An isoleucine sits among the acidic side chains of a helix near the end of the target, a greasy spot in polar surroundings. The target is an archaeal toxin of the RelE/ParE family, from a type II toxin-antitoxin system, and the binder is a 119-residue nanobody. All structures and binding effects described here were computed rather than measured.

Target sequence: MAYRVFRSDHYNKKLEKIDASEQDRIKKFEQMLKEQPFSGKPLGYKFFREKKFNGKRMLFLVYEEYKCIFIVTITHKKAQQHEIDLIKANLDIYKEELKKLIGEI

Starting nanobody: EVQLVESGGGVVQPGGSLRLSCAASGFTSRIDSMYWYRQAAGIERELIASITYSGSIFYVDSVKGRFTISRDNSENTMYLQMNSLRAEDTGLYYCAAAQIRRLGIYQYWGQGTLVTVSS

Predicted structure:
């Protein structure tokens, strides 16, 4: 069963600034996530994961209940801990917003 | 216009306590999350605590058990009770507020209030 992939505005803006060949590699990983949602490494939770791309990290959330993935950001490794903390701080709000987007509420 | 105003900073001895406040005004819709950040001299601003509209709370490890965040949704005011203060807690403390729309975070910032912990 394929997962639906959602991308934050912040991620989209950051992706646009990455060179085209690296963007293609990142976008191929996005397509793979539809079939293998628990790819990458967990960040303290099974559902909160990272994938490394040449000095950068994609941070994403897997909502198994809804068969959805939310790509929150892509960040340089030195800013990663800040982004991790910010995502952890907003987990319930992200879930609420995803539920609105998919019509569950 | 959106405005965040911090207060309650000051000078305190190690082991002491301070209570910070952040009053938010000018928001026309719900503030989804409020945050306390701190910035020591020469260091990047760091998130230390947050509280969502529904009351979910996050602390970084360095402040857990010493700091308590709370908010009053009816007044759009957030508080940080800081106990057992240490020299390394010295810094400029910023309030931030976020609205989360279409899975993006839109943040607003206060001017900061200075906390100095010195013997």
């Amino acid at each position: 069963m394929a997962y639906r992939v959602f991308r934050s505005d912040h991620y989209n803006k950051k992706l646009e600034k990455i060179d085209a060949s690296e963007q293609d590699r990142i976008k191929k990983f996005e397509q793979m996530l539809k079939e293998q949602p628990f790819s990458g490494k967990p960040l303290g939770y099974k559902f909160f994961r990272e994938k490394k791309f040449n000095g950068k990290r994609m941070l994403f959330l897997v909502y198994e209940e809804y068969k959805c993935i939310f790509i929150v950001t892509i960040t340089h490794k030195k800013a990663q801990q800040h982004e991790i903390d910010l995502i952890k701080a907003n987990l319930d709000i992200y879930k609420e917003e995803l539920k609105k987007l998919i019509g569950e509420i | 216009e959106v405005q965040l105003v911090e207060s309650g900073g000051g000078v305190v001895q190690p082991g002491g306590s301070l209570r910070l406040s952040c009053a938010a005004s000018g928001f026309t819709s719900r503030i989804d999350s409020m945050y306390w950040y701190r910035q020591a001299a020469g260091i990047e601003r760091e998130l230390i605590a947050s509280i969502t509209y529904s009351g979910s709370i996050f602390y970084v490890d360095s402040v857990k058990g010493r700091f308590t965040i709370s908010r009053d949704n009816s007044e759009n005011t957030m508080y940080l009770q800081m106990n057992s203060l240490r020299a390394e807690d010295t810094g400029l403390y910023y309030c931030a507020a976020a609205q989360i729309r279409r899975l993006g975070i839109y943040q607003y910032w206060g001017q900061g209030t200075l906390v100095t912990v010195s013997s």

Residues are numbered sequentially along each chain, with no antibody scheme. At the start, the nanobody's CDR1 and CDR2 loops and nearby framework lay along the target's helical stretch from H82 to K100, which includes that isoleucine, I93. CDR3 also reached the target's D9 and a hydrophobic patch around F70, L98 and L101. Each variant was made from, and compared with, the best design so far, called the working design.

## Variant 1: S56D

The S56D substitution in CDR2 reduced predicted affinity for the target. The serine had hydrogen-bonded to the target's D92, whereas the variant could not be placed with confidence. Setting one carboxylate beside another probably turned an attraction into a repulsion.

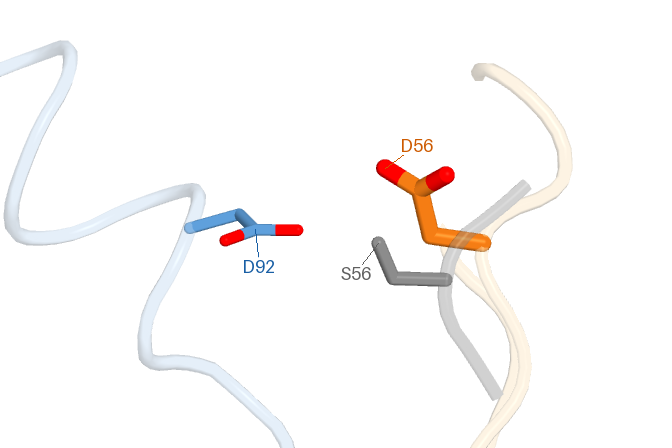
S56D beside the target's D92, with the old side chain in gray, the new one in orange and the target in blue. Throughout, dashed lines are the polar contacts of just the one model drawn; a bond that most other predictions lack is treated as absent in the text.

## Variant 2: R101Q/L103D

With R101Q/L103D in CDR3, the binder was predicted to hold the target far less firmly. Its R101 had only grazed the target's E97, but L103 had rested against F6, F70, E97, L98 and L101. No reliable pose emerged afterward. Putting a charge into that largely greasy patch is the likelier cause, although the pair did not separate the two edits.

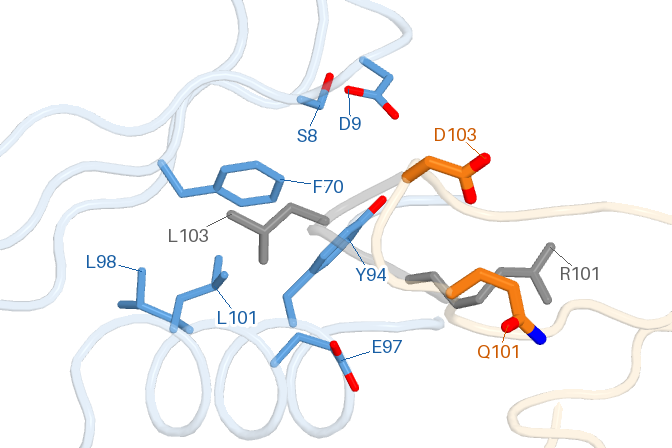
R101Q/L103D laid onto the earlier design's pose, near the target's F70, E97, L98 and L101.

## Variant 3: S54R

In the predictions, the S54R variant performed on par with the working design. This CDR2 position traded a hydrogen bond to the target's D92 for a salt bridge to E96, plausibly an even exchange. The binder's L103 also gained a backbone hydrogen bond to the target's D9 and left E97. The starting sequence remained the working design.

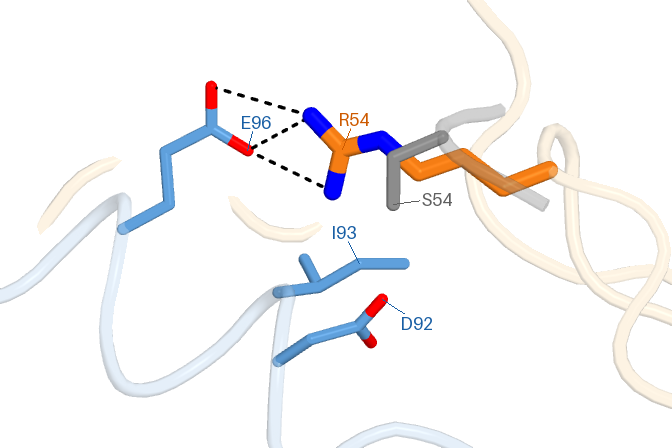
S54R with the target's D92, I93 and E96.

## Variant 4: G104T

The G104T substitution in CDR3 enhanced computed affinity. Glycine had made no steady contact, while threonine hydrogen-bonded to the backbone of the target's D9. That new anchor apparently outweighed the loss of a hydrogen bond between the binder's Y106 and the same aspartate. G104T was carried forward.

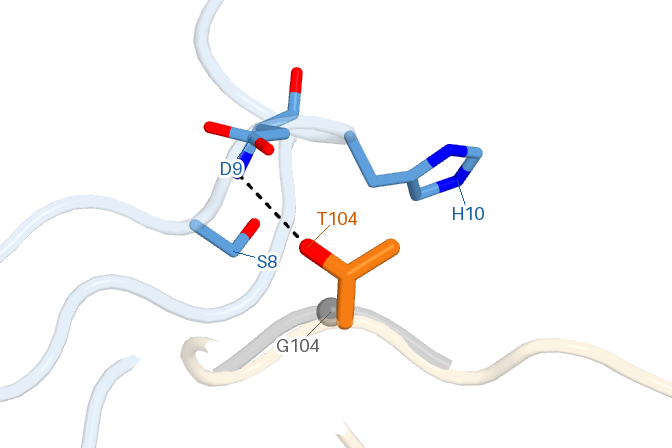
G104T alongside the target's S8, D9 and H10.

## Variant 5: F58W

With F58W in CDR2, the modelled binder held the target about as firmly. Tryptophan lay against the target's D85, K88 and A89 just as phenylalanine had, and the binder's framework Y37 gained a hydrogen bond to the target's H82. The bigger ring seemed to find little extra surface, and F58 stayed.

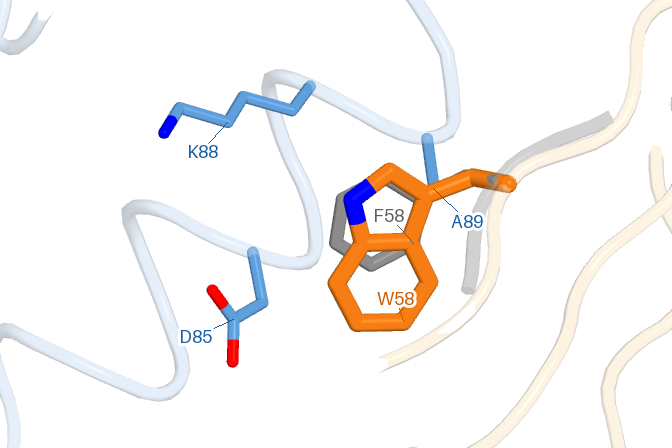
F58W with the target's D85, K88 and A89.

## Variant 6: Y35R

The Y35R variant was predicted to perform far worse than the working design. This CDR1 tyrosine had packed against the target's L86 and N90 while hydrogen-bonding to N90. Arginine kept the hydrogen bond but lost the packing, which suggests that the ring's flat surface supplied much of this position's value.

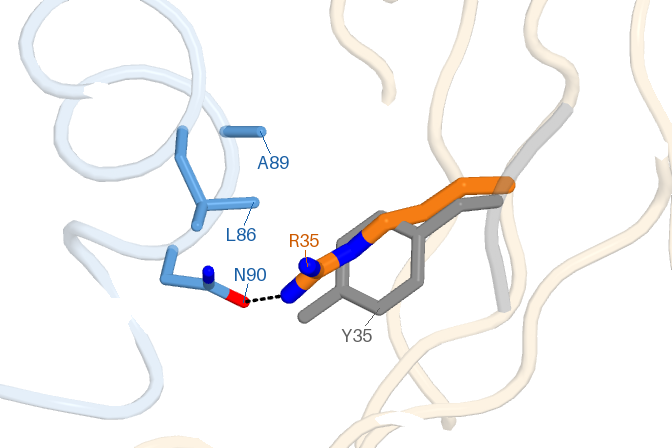
Y35R near the target's L86, A89 and N90.

## Variant 7: S54R/T104S

Together, S54R in CDR2 and T104S in CDR3 enhanced predicted affinity. Position 54 exchanged its hydrogen bond to the target's D92 for packing against D92 and I93. S104 kept the bond to the target's D9 backbone, added one to the H10 backbone and nestled against H10. The binder's Y37 also gained a hydrogen bond to the target's H82.

S54R alone had been neutral earlier, which hints that the slimmer serine mattered, but T104S was never tried alone. Both edits were carried forward.

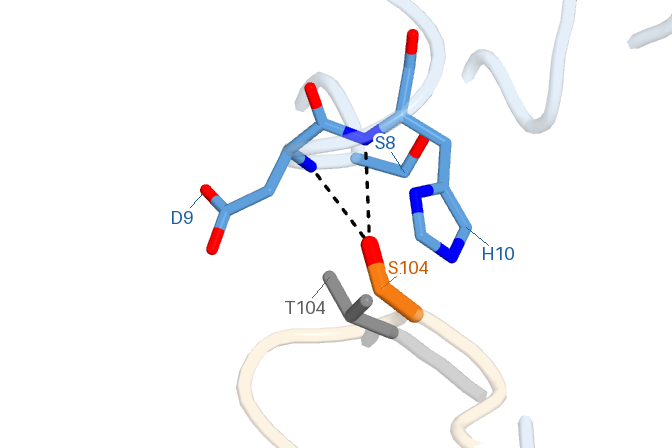
T104S beside the target's S8, D9 and H10.

## Variant 8: T52S/F58Y

With T52S/F58Y in CDR2, the binder was expected to hold the target less firmly. Y58 kept the ring's contacts and added a hydrogen bond to the target's D85. S52 still bonded to the target's D92 and touched I93 but no longer packed against D92, and the binder's R54 came away from both. Threonine's methyl group may have kept this corner snug, though either edit could have contributed. Neither was kept.

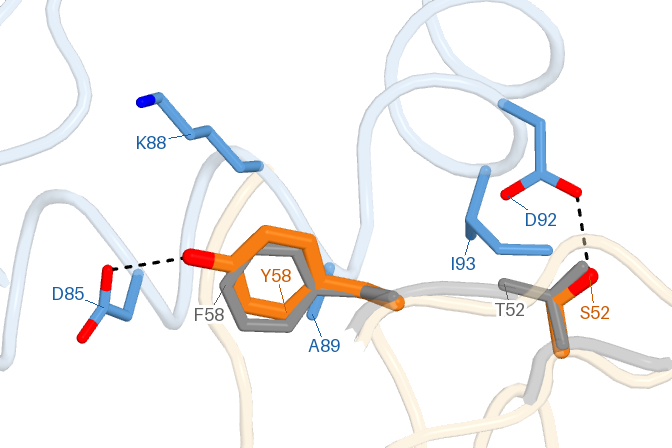
T52S/F58Y along the target's D85, K88, A89, D92 and I93.

## Variant 9: S104Q

The S104Q variant fared far worse than the working design in the predictions. Glutamine merely brushed the target's D9, giving up serine's hydrogen bonds to the D9 and H10 backbone. The binder's R102 found new partners in the target's E97 and E104, but these did not compensate. Glutamine was probably too long for so close an approach to the backbone.

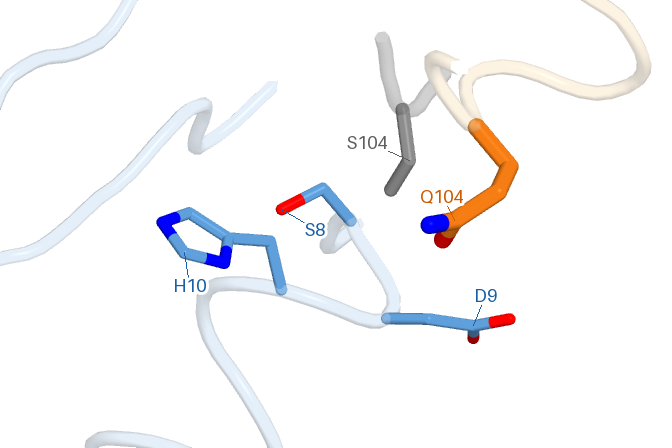
S104Q with the target's S8, D9 and H10.

## Variant 10: I105P

The I105P substitution in CDR3 raised modelled affinity. Isoleucine had leaned on the target's L86 and Y94; proline leaned on H10 instead, preserving the backbone hydrogen bond to it. The binder's R102 gained a backbone hydrogen bond to the target's D9, although it also approached the like-charged K13.

Other contacts disappeared, including the salt bridge from the binder's R30 to the target's E96, so contacts alone do not explain the gain. Proline's rigid ring may have steadied a suitable loop shape. I105P joined the working design.

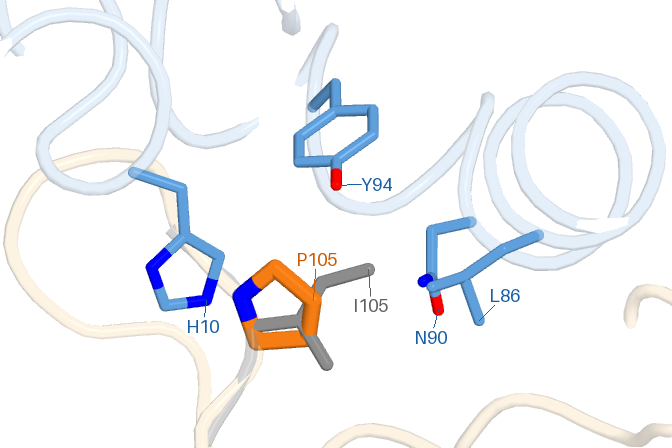
I105P among the target's H10, L86, N90 and Y94.

## Variant 11: L103N

With L103N in CDR3, the binder's predicted hold was far weaker. Leucine had sat against the target's S8, F70, L98 and L101, and the asparagine variant yielded no trustworthy pose. Asparagine is similar in size and uncharged, so this result, alongside the earlier pair containing L103D, suggests that the patch needs a hydrophobic partner.

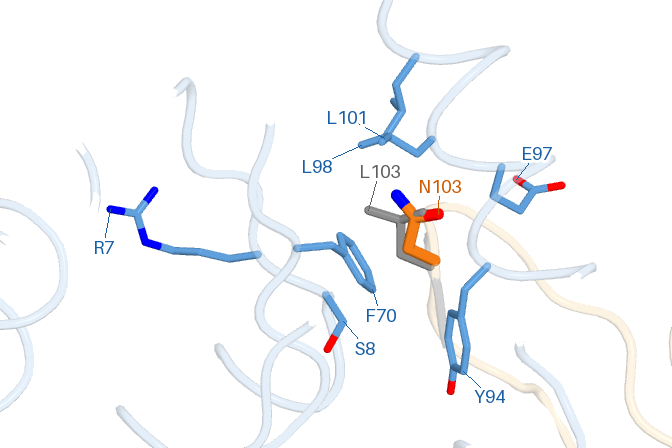
L103N with target residues including S8, F70, L98 and L101.

## Variant 12: F58Y

The F58Y variant was computed to perform on par with the working design. Tyrosine again covered the target's D85, K88 and A89 and hydrogen-bonded to D85, a bond that may gain little in competition with water. This points to T52S as the likelier liability in variant 8, though the background had since changed. F58 was retained.

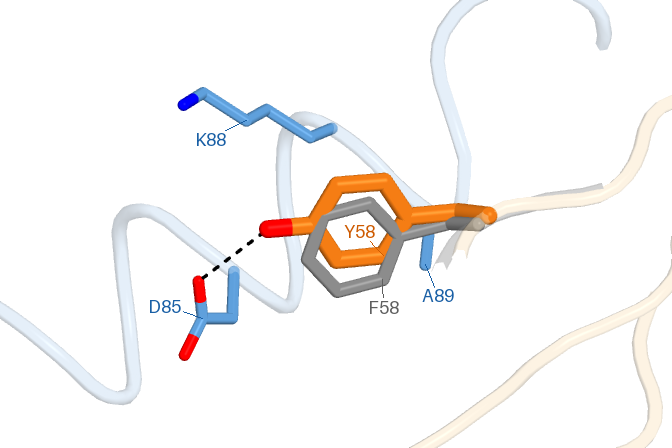
F58Y beside the target's D85, K88 and A89.

## Variant 13: P105L

The P105L substitution lowered predicted affinity. Leucine kept the backbone hydrogen bond to the target's H10 but moved its packing to L86 and N90, and the binder's Y106 lost its bond to the target's D9. Both leucine and isoleucine had now reached toward L86 and ranked below proline, consistent with loop shape mattering more here than hydrophobic bulk.

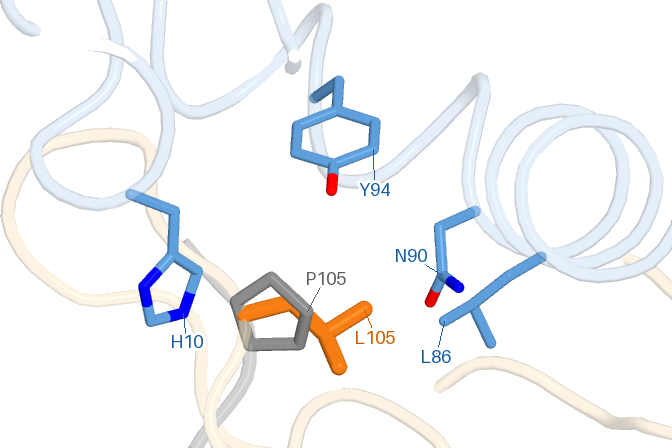
P105L with the target's H10, L86, N90 and Y94.

## Variant 14: R54K

With R54K, the binder was predicted to hold the target about as firmly. In the working design, R54 by now lay against the target's D92 and formed a salt bridge with E96. Lysine, also long and positively charged, reproduced both contacts. Arginine stayed in place.

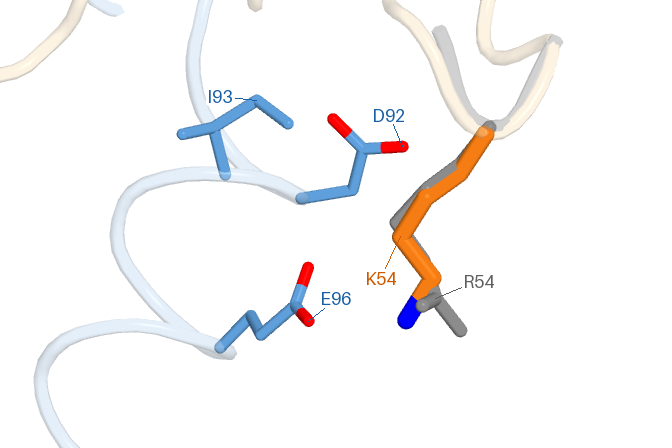
R54K near the target's D92, I93 and E96.

## Variant 15: D32Y

The modelled D32Y variant performed far worse than the working design. This CDR1 aspartate had been tucked against the target's I93, and with tyrosine the binding pose became uncertain. The ring may have been too large, or the negative charge may have helped near the target's K100; the contacts do not settle which.

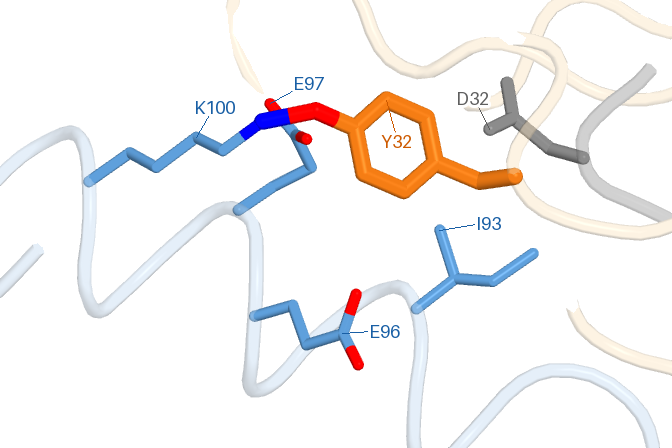
D32Y with the target's I93, E96, E97 and K100.

## Variant 16: I100P

The I100P substitution in CDR3 sharply reduced computed affinity. The isoleucine had made a hydrophobic contact with the target's I93, and the variant had no dependable pose. Proline probably removed that packing and bent the loop unfavorably, since its rigidity tends to help only where the backbone already suits it.

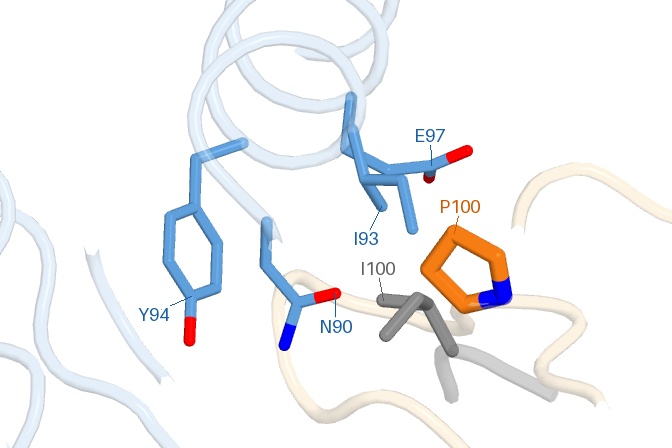
I100P near the target's N90, I93, Y94 and E97.

## Variant 17: I100L/S104N

With I100L/S104N in CDR3, the binder was expected to grip the target far less firmly. L100 still touched the target's I93 and added Y94. N104 engaged the target's D9 but lost serine's contacts with H10, while the binder's R102 lost its backbone bond to D9. The resemblance to S104Q makes the larger amide a suspect, but I100L may share the blame.

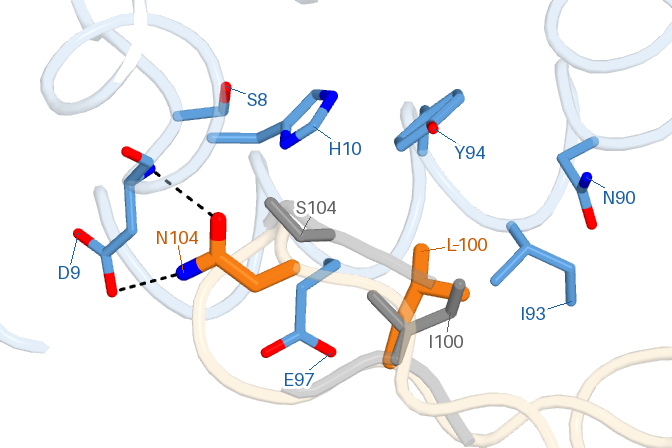
I100L/S104N with target residues including D9, H10, I93 and Y94.

## Variant 18: S33Q

The S33Q variant was predicted to perform worse than the working design. In CDR1, glutamine kept serine's hydrogen bond to the target's N90, packed against it and reached the A89 backbone. However, the binder's T52 lost its contacts with the target's D92 and I93. The longer side chain seems to have gained at a neighbor's expense, and S33 remained.

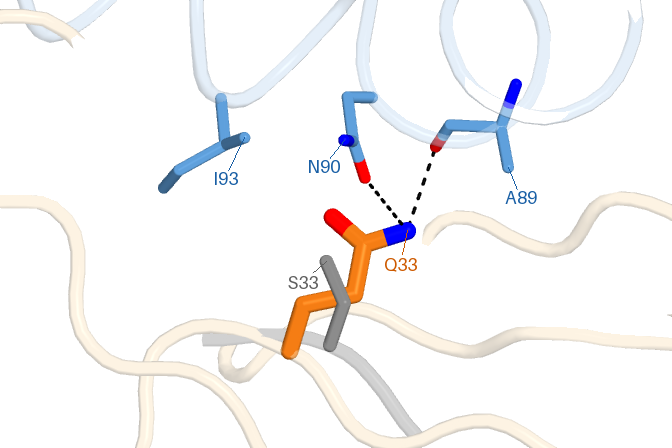
S33Q beside the target's A89, N90 and I93.

## The final design

The best design overall was variant 10, which carried S54R/G104S/I105P relative to the start and ranked far above it in predicted binding. Its interface was modelled with confidence.

Final nanobody: EVQLVESGGGVVQPGGSLRLSCAASGFTSRIDSMYWYRQAAGIERELIASITYRGSIFYVDSVKGRFTISRDNSENTMYLQMNSLRAEDTGLYYCAAAQIRRLSPYQYWGQGTLVTVSS

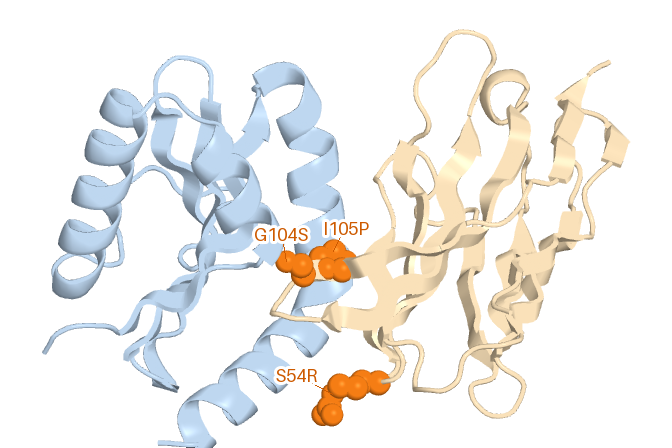
The whole final complex, with the target in pale blue, the binder in pale orange and the side chains that differ from the start as orange spheres.

## What this target wants

In CDR3, the predictions favored hydrophobic side chains at two places: leucine at 103 against the target's F70, L98 and L101, and isoleucine at 100 against I93. They also favored a small hydroxyl side chain at 104, serine in the best design, to meet the target's D9 and H10 backbone, followed by proline at 105.

Along the target's helical stretch, they favored the binder's Y35 ring against L86 and N90, with compact residues at 32, 33 and 52 around the target's N90, D92 and I93. Binder position 58 accepted each aromatic ring tried, and 54 accepted serine, arginine or lysine.

The predictions argued against polar residues at binder position 103, amides at 104, proline at 100, arginine at 35, extra bulk at 32 or 33, and an acid at 56 facing the target's D92. An added hydrogen bond was often not enough, so each new contact is best weighed against what its neighbors lose.